Design review of a minibinder against a GreA/GreB C-terminal domain-containing protein

The binder covers a surface that runs from a pair of helices across a set of strands and loops, mixing charged side chains with hydrophobic patches and exposed backbone. The target is a transcription elongation factor GreA/GreB C-terminal domain-containing protein, possibly just one domain of it, and the binder is a three-helix protein of 63 residues. Nothing here rests on measurement: all structures and effects are predicted.

Target sequence: MNKIDVHRLLLEKLEVDLDVLQRAAQTAYEAATHEENVAENKYDTLGLEASYLATGQARRVEEIRQALKRCQAMSLEPLDPARGIQIGALVCLETDKGTSQYLLLAPDAAGLTLKANGQTVTVITPRSPLGAALLGKYLDDEVQIKVGAAVQHFSVLEIA

Starting binder: SREERARRRIEELARRLTPEERRRVIEAVIYFINYNVDPDEPLAELYILEAIVDIIKEALEKR

In the starting model, the binder's first helix reaches the target's Asp17, and its second lies against target residues including Leu130, Ile145 and Val147. The loop that follows meets the target's Arg127, Ala109 and Ile64, while the third helix passes the target's Gly111 and Leu112 and pairs with its Lys13 and Lys115. Each candidate carries binder substitutions made on the current lead, initially this design, and is compared with it.

The first candidate is Tyr47→Phe, where the third-helix tyrosine rests against the target's Ala109, Gly111 and Leu112. Given this substitution, the model would expect diminished binding, and the starting design remains the lead. The candidate cannot be placed reliably on the target. Since only a hydroxyl is removed, the site probably needs that polar group as well as the ring.

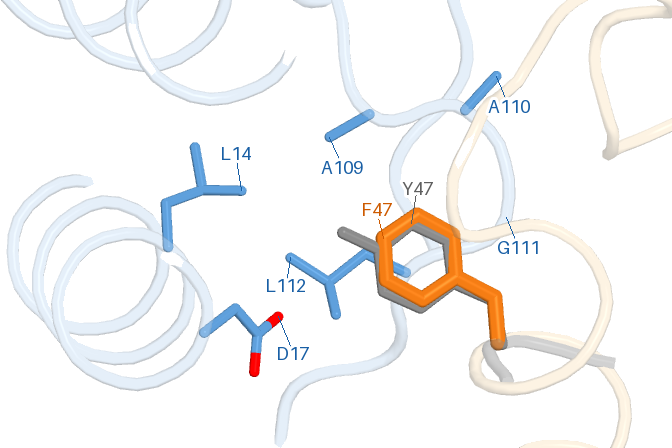
Tyr47→Phe near the target's Asp17, Ala109, Gly111 and Leu112, with the old side chain gray, the new one orange and target residues blue. Each close-up shows one of several predicted models, with close polar atoms joined by dashes; the description keeps to bonds found in a majority of the models.

The next candidate pairs Ile48→Thr with Asp54→Glu in the third helix. Ile48 has no consistent target contact, and Asp54 forms a salt bridge with the target's Lys115. The pair appears beneficial to predicted binding and becomes the current lead. Thr48 stays out of contact, while Glu54 keeps the bridge and also reaches the target's Thr113. Glutamate's extra length is a plausible reason, but neither substitution is tested alone.

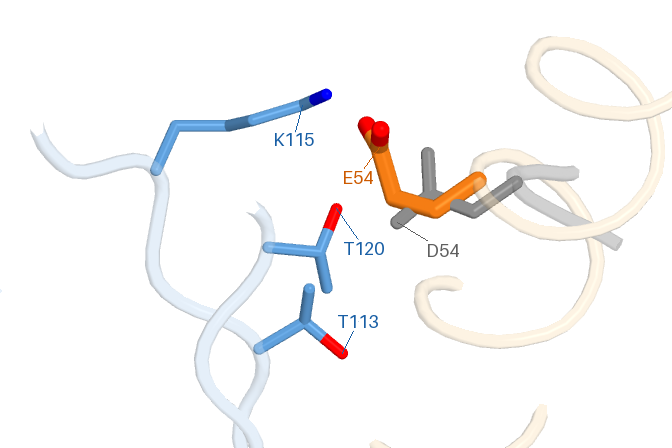
Asp54→Glu beside the target's Thr113, Lys115 and Thr120.

Glu27→Asp comes together with Ala51→Ile. Glu27, in the second helix, grazes the target's Lys97, and Ala51, in the third, lightly brushes its Gly111 and Thr113. Our model estimates that the pair greatly diminishes binding, and it is dropped. No dependable arrangement of the complex emerges. A branched isoleucine may not fit so near the target's backbone, though the shorter acid at position 27 could contribute.

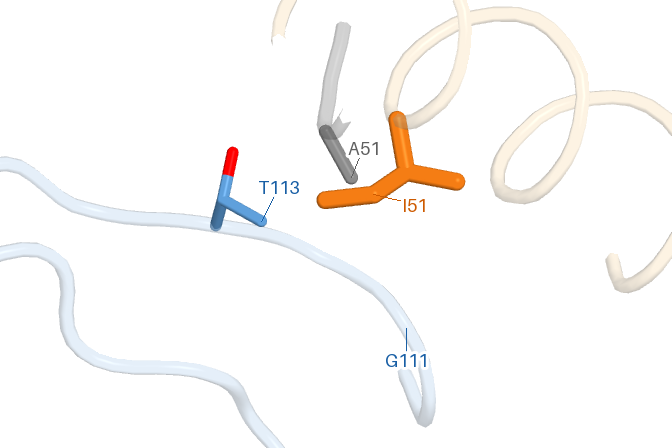
Ala51→Ile with the target's Gly111 and Thr113.

Ala51→Asn changes only that alanine beside the target's Gly111 and Thr113. Relative to the current lead, it weakens the predicted association and is not kept. Asn51 hydrogen-bonds to the backbone of Gly111, but the binder's Glu50, Glu54 and Glu58 lose their contacts with the target's Lys13, Thr113 and Thr120, respectively. The larger side chain seems to displace the helix, costing more than the new bond returns.

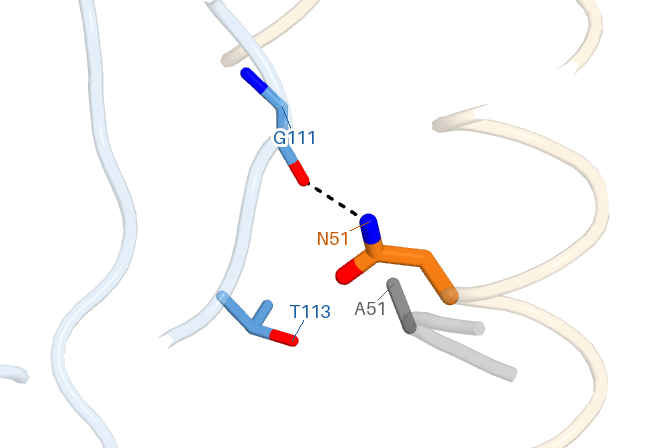
Ala51→Asn with the target's Gly111 and Thr113.

Tyr35→Thr alters the end of the second helix, where the tyrosine lies against the target's Leu130, Ile145, Val147 and Gln152 and shares a backbone-to-backbone hydrogen bond with Leu130. Given threonine, the model would expect essentially unaltered binding, so the lead stands. Thr35 retains the backbone bond but nestles only against Ile145. The ring's broad contact apparently brings little net benefit.

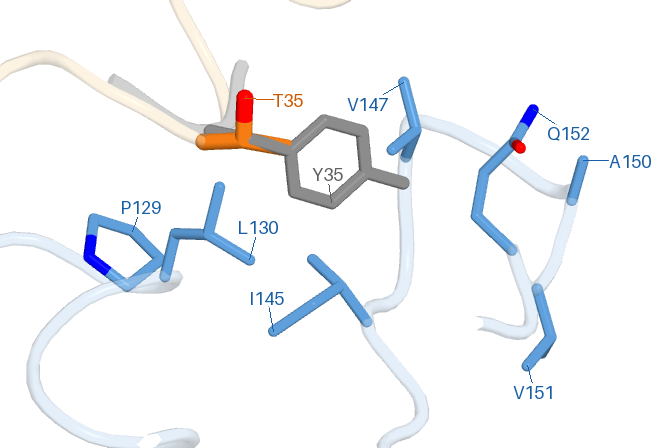
Tyr35→Thr among the target's Leu130, Ile145, Val147 and Gln152.

Another candidate combines Glu41→Ala with Glu50→Gln. Glu41, in the binder's loop, leans on the target's Ala109 and hydrogen-bonds to the backbone of Ala109 and Ala110; Glu50 forms a salt bridge with the target's Lys13. The combination appears detrimental to predicted binding and is set aside. Ala41 only skims Ala110, Gln50 makes a hydrogen bond in place of the bridge, and the binder's Asp38 loses its bond to the target's Thr125. Removing either carboxylate could account for the decline.

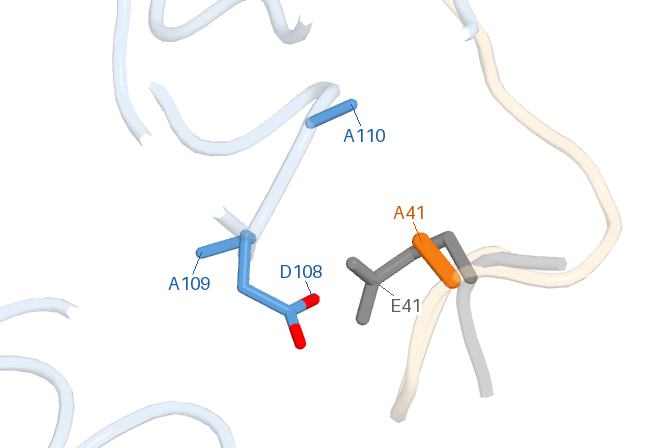
Glu41→Ala next to the target's Asp108, Ala109 and Ala110.

Leu43→Val is tried with Glu50→Arg. The loop leucine sits against the target's Leu21 and Ile64, and Glu50 pairs with its Lys13. Our model estimates that binding falls sharply, and the lead is unchanged. The binder finds no convincing placement. Valine may be too short for the hydrophobic patch, and arginine would face a like charge in Lys13, but these effects cannot be separated.

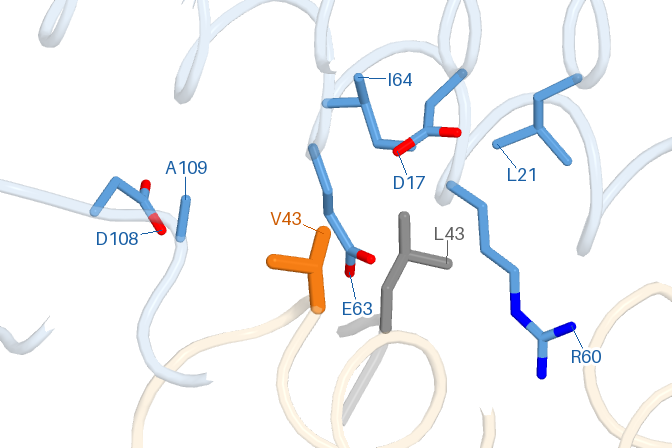
Leu43→Val amid the target's Asp17, Leu21, Arg60 and Ile64.

Glu41→Arg replaces the loop glutamate that bonds to the backbone of the target's Ala109 and Ala110. Relative to the current lead, it severely weakens the predicted association and is discarded. The model cannot settle on a complex. A carboxylate accepts hydrogen bonds from backbone NH groups, whereas arginine's side chain is a donor, so the loop probably loses an anchor.

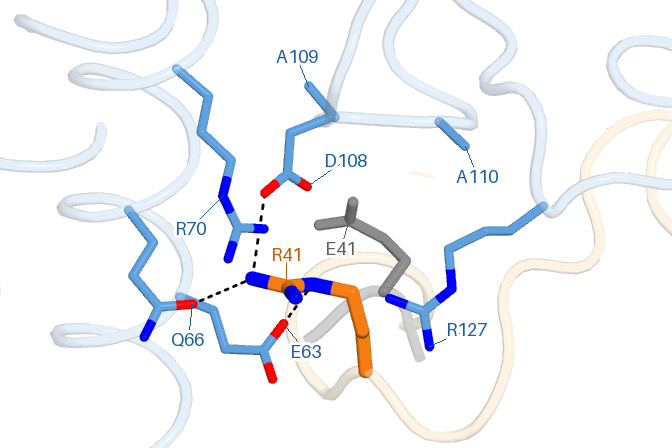
Glu41→Arg with the target's Asp108, Ala109, Ala110 and Arg127.

Asn34→Gln lengthens a second-helix residue that rests on the target's Val147. Given this substitution, the model would expect about the same binding, and Asn34 stays. Gln34 makes only glancing contact with the target's Pro129, Lys146, Val147 and Gly148, which suggests that close contact here adds little.

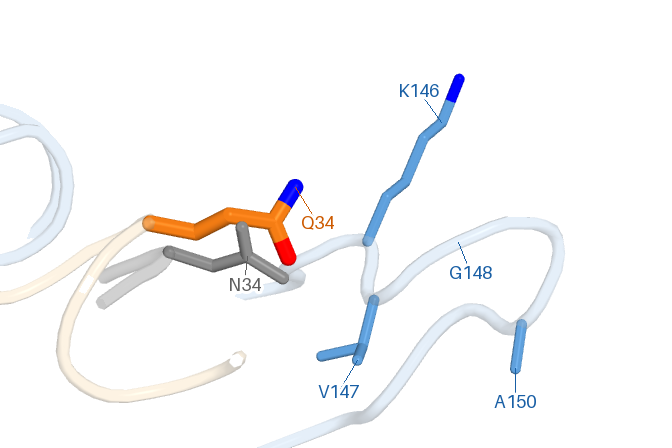
Asn34→Gln near the target's Lys146, Val147 and Gly148.

Tyr35→Val returns to the tyrosine that covers the target's Leu130, Ile145, Val147 and Gln152. It appears beneficial to predicted binding, and this candidate becomes the current lead. Val35 keeps the backbone bond to Leu130 and fits against both Leu130 and Ile145, although the binder's Glu54 slips away from the target's Thr113. Valine is shaped like threonine with a methyl in place of the hydroxyl, so the likely lesson is that this patch prefers a compact, fully nonpolar group.

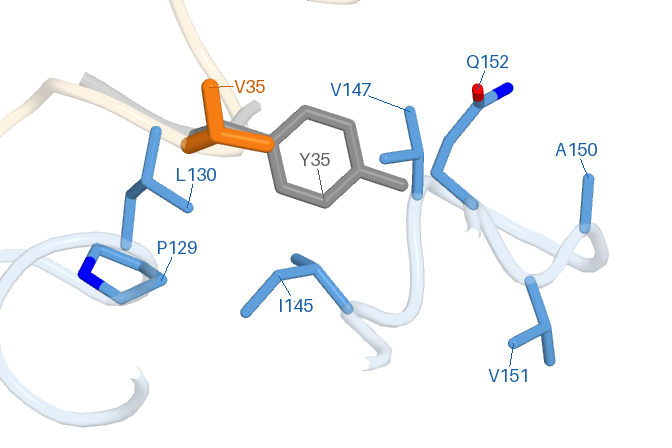
Tyr35→Val among the target's Leu130, Ile145, Val147 and Gln152.

Pro19→Glu falls at the start of the second helix, where the proline has no regular contact with the target. Our model estimates that it diminishes binding, so Pro19 is retained. Glu19 is also out of contact, and the binder's Asn36 gains a contact with the target's Thr122. These contacts do not explain the result; proline may help set the start of the helix.

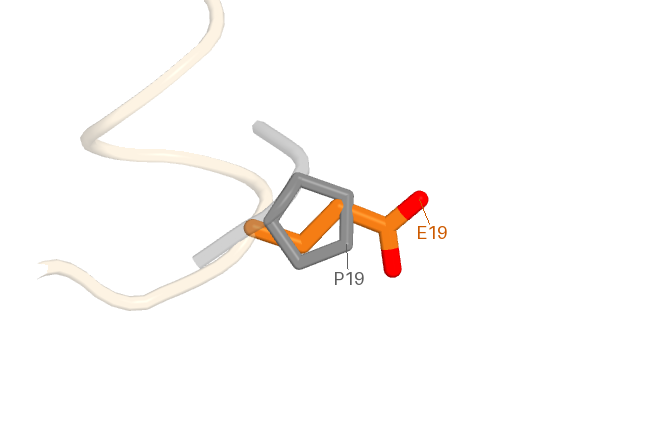
Pro19→Glu, with no target residue close enough to be drawn.

Ala51→Gly removes the methyl of an alanine that, in this lead, just brushes the target's Thr113. Relative to the current lead, it strengthens the predicted association and is carried forward. Gly51 still only grazes Thr113, but the binder's Glu54 regains its contact with that residue. Glycine usually costs helix stability, yet here it may let the helix sit closer, consistent with the poorer showing of the candidates carrying asparagine or isoleucine.

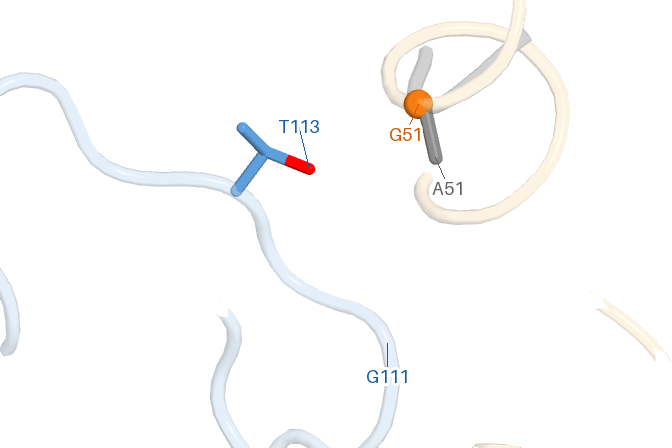
Ala51→Gly with the target's Gly111 and Thr113.

Val35→Trp replaces the valine lying against the target's Leu130 and Ile145. Given tryptophan, the model would expect greatly diminished binding, and Val35 stays. Trp35 keeps those contacts and the backbone bond, and adds the target's Phe154. However, the binder's Pro42 leaves the target's Ile64, and its Glu41 nears the like-charged Asp108 of the target. The site accommodates tyrosine, but the wider indole may push the following loop out of position.

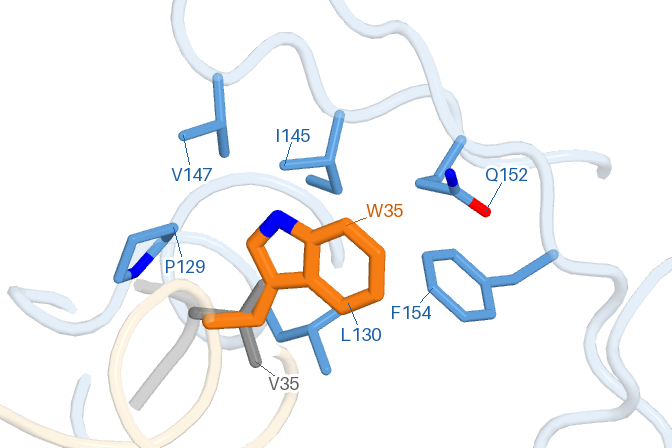
Val35→Trp among the target's Leu130, Ile145 and Phe154.

Asp38→Asn and Glu41→His together alter the loop. Asp38 hydrogen-bonds to the target's Thr125 and forms a salt bridge with its Arg127, while Glu41 holds the backbone of its Ala109 and Ala110. The pair appears highly detrimental to predicted binding and is dropped. No trustworthy bound arrangement is found. Losing both negative charges probably undoes the loop's polar attachments, though each one's share is unknown.

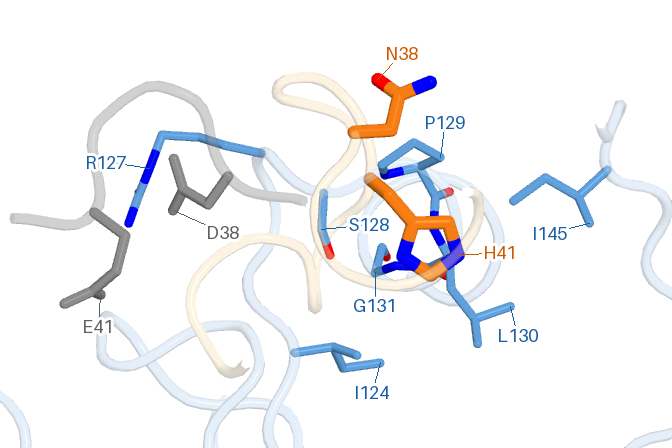
Asp38→Asn and Glu41→His, laid onto the earlier design's pose, with the target's Ile124, Arg127, Ser128 and Leu130.

Asn34→Arg accompanies Pro42→Glu. Asn34 touches the target's Val147, and the loop proline rests against its Glu63 and Ile64. Our model estimates a steep fall in binding, so neither is kept. Arg34 still meets Val147. Glu42 gains a salt bridge with the target's Arg59 but leaves Ile64 and lies near the like-charged Glu63, and the binder's Glu54 loses its bridge to the target's Lys115. A rearranged loop is a plausible cause, although this candidate cannot isolate it.

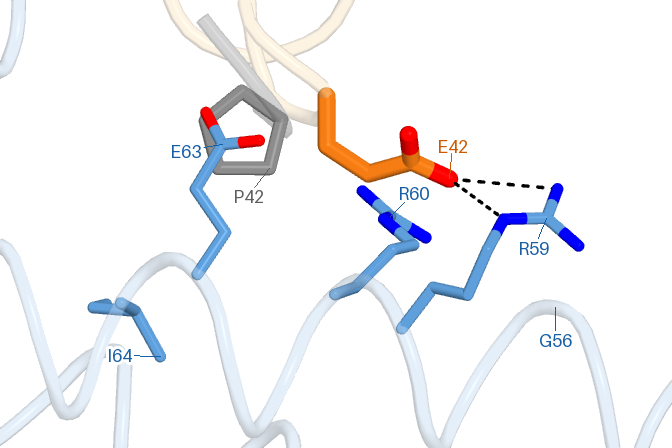
Pro42→Glu facing the target's Arg59, Arg60, Glu63 and Ile64.

Arg5→Glu and Ala6→Lys change neighboring first-helix residues, neither in steady touch with the target. Relative to the current lead, the pair strengthens the predicted association and takes over as lead. The new residues also stay out of contact, and the binder's Tyr47 loses its contact with the target's Gly111. The interface does not explain the gain, which may arise within the binder's own helix and cannot be credited to either substitution.

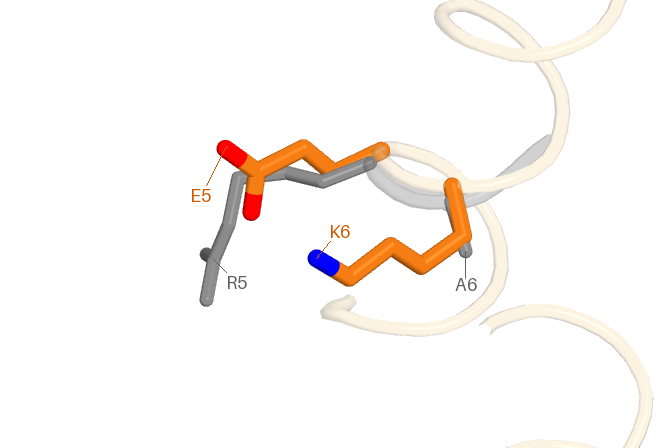
Arg5→Glu and Ala6→Lys, with no target residue close enough to be drawn.

Pro19→Glu is now made on this lead, where the proline again lies away from the target. Given the substitution, the model would expect much poorer binding, and it is not adopted. Glu19 makes no lasting contact, yet the binder's Val35 loses its backbone bond to the target's Leu130, and its Asp38 parts from the target's Ala110 and Thr125. Such distant effects suggest that the proline helps position the second helix and the loop beyond it.

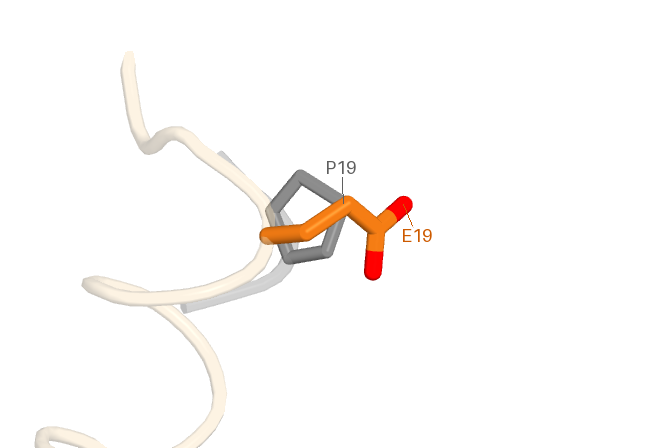
Pro19→Glu on this lead, with no target residue near enough to show.

Arg2→Tyr is combined with Pro42→Tyr. Arg2, in the first helix, forms a salt bridge with the target's Asp17, touches its Val20 and lies near its like-charged Lys13; Pro42 meets the target's Glu63 and Ile64. The pair appears strongly detrimental to predicted binding and is set aside. Tyr2 lies against the target's Val20 and Leu21 without the bridge, while Tyr42 trades Ile64 for Arg60. The lost charge pair and a less constrained loop could both contribute.

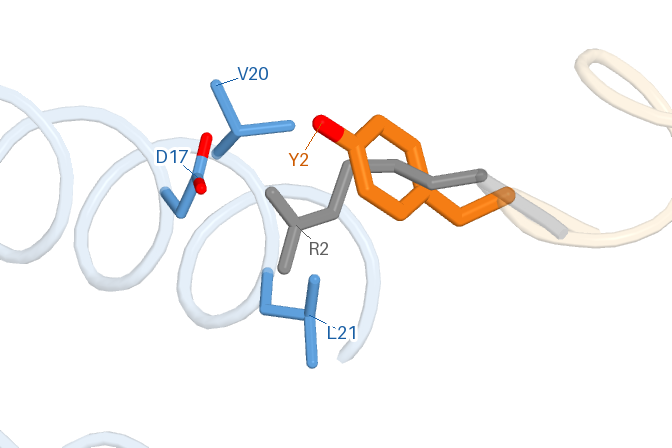
Arg2→Tyr, with the old binder laid onto the new pose, beside the target's Asp17, Val20 and Leu21.

Pro42→Glu alone replaces the proline against the target's Glu63 and Ile64. Our model estimates that it greatly diminishes binding, and the lead holds. Glu42 again bridges to the target's Arg59, leaves Ile64 and approaches the negative Glu63, while the binder's Asp38 loses its bond to the target's Thr125 and its contact with Ala110. This substitution therefore suffices for a large predicted loss. Since the tyrosine candidate also leaves Ile64, proline's rigid, nonpolar ring probably matters beyond simply avoiding charge repulsion.

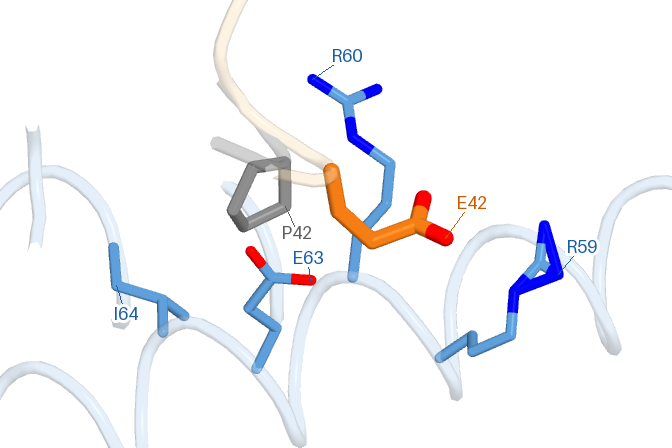
Pro42→Glu on its own, facing the target's Arg59, Arg60, Glu63 and Ile64.

The best design overall carries Arg5→Glu, Ala6→Lys, Tyr35→Val, Ile48→Thr, Ala51→Gly and Asp54→Glu. It is predicted to bind far better than the starting design, and the model is confident of its interface.

Final binder: SREEEKRRRIEELARRLTPEERRRVIEAVIYFINVNVDPDEPLAELYTLEGIVEIIKEALEKR

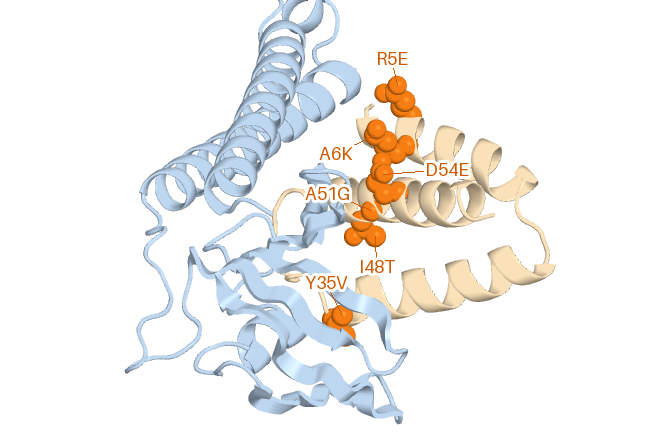
The whole final complex, with the target pale blue, the binder pale orange and the side chains that differ from the start as orange spheres.

The predictions favor a binder whose loop carries acids at positions 38 and 41, the first for the target's Thr125 and Arg127 and the second for the backbone at its Ala109. They favor proline at 42 against the target's Ile64, with leucine beside it at 43, although that leucine is only changed in a pair. Position 35 is best served by a compact hydrophobe against the target's Leu130 and Ile145, position 47 by tyrosine, which in the final model hydrogen-bonds to the target's Asp17, and position 51 by glycine.

Around these, the final model has the binder's Tyr31 against the target's Gln101 and Phe154, and salt bridges from the binder's Arg2, Glu27, Glu50 and Glu58 to the target's Asp17, Lys97, Lys13 and Lys115, respectively, though none is tested alone. Position 34 tolerates either amide, and Pro19 is worth keeping despite its distance from the target. The predictions disfavor tryptophan at 35, larger side chains at 51, a positive charge at 41, glutamate at 19 or 42, and new contacts that come at the expense of the loop's existing ones.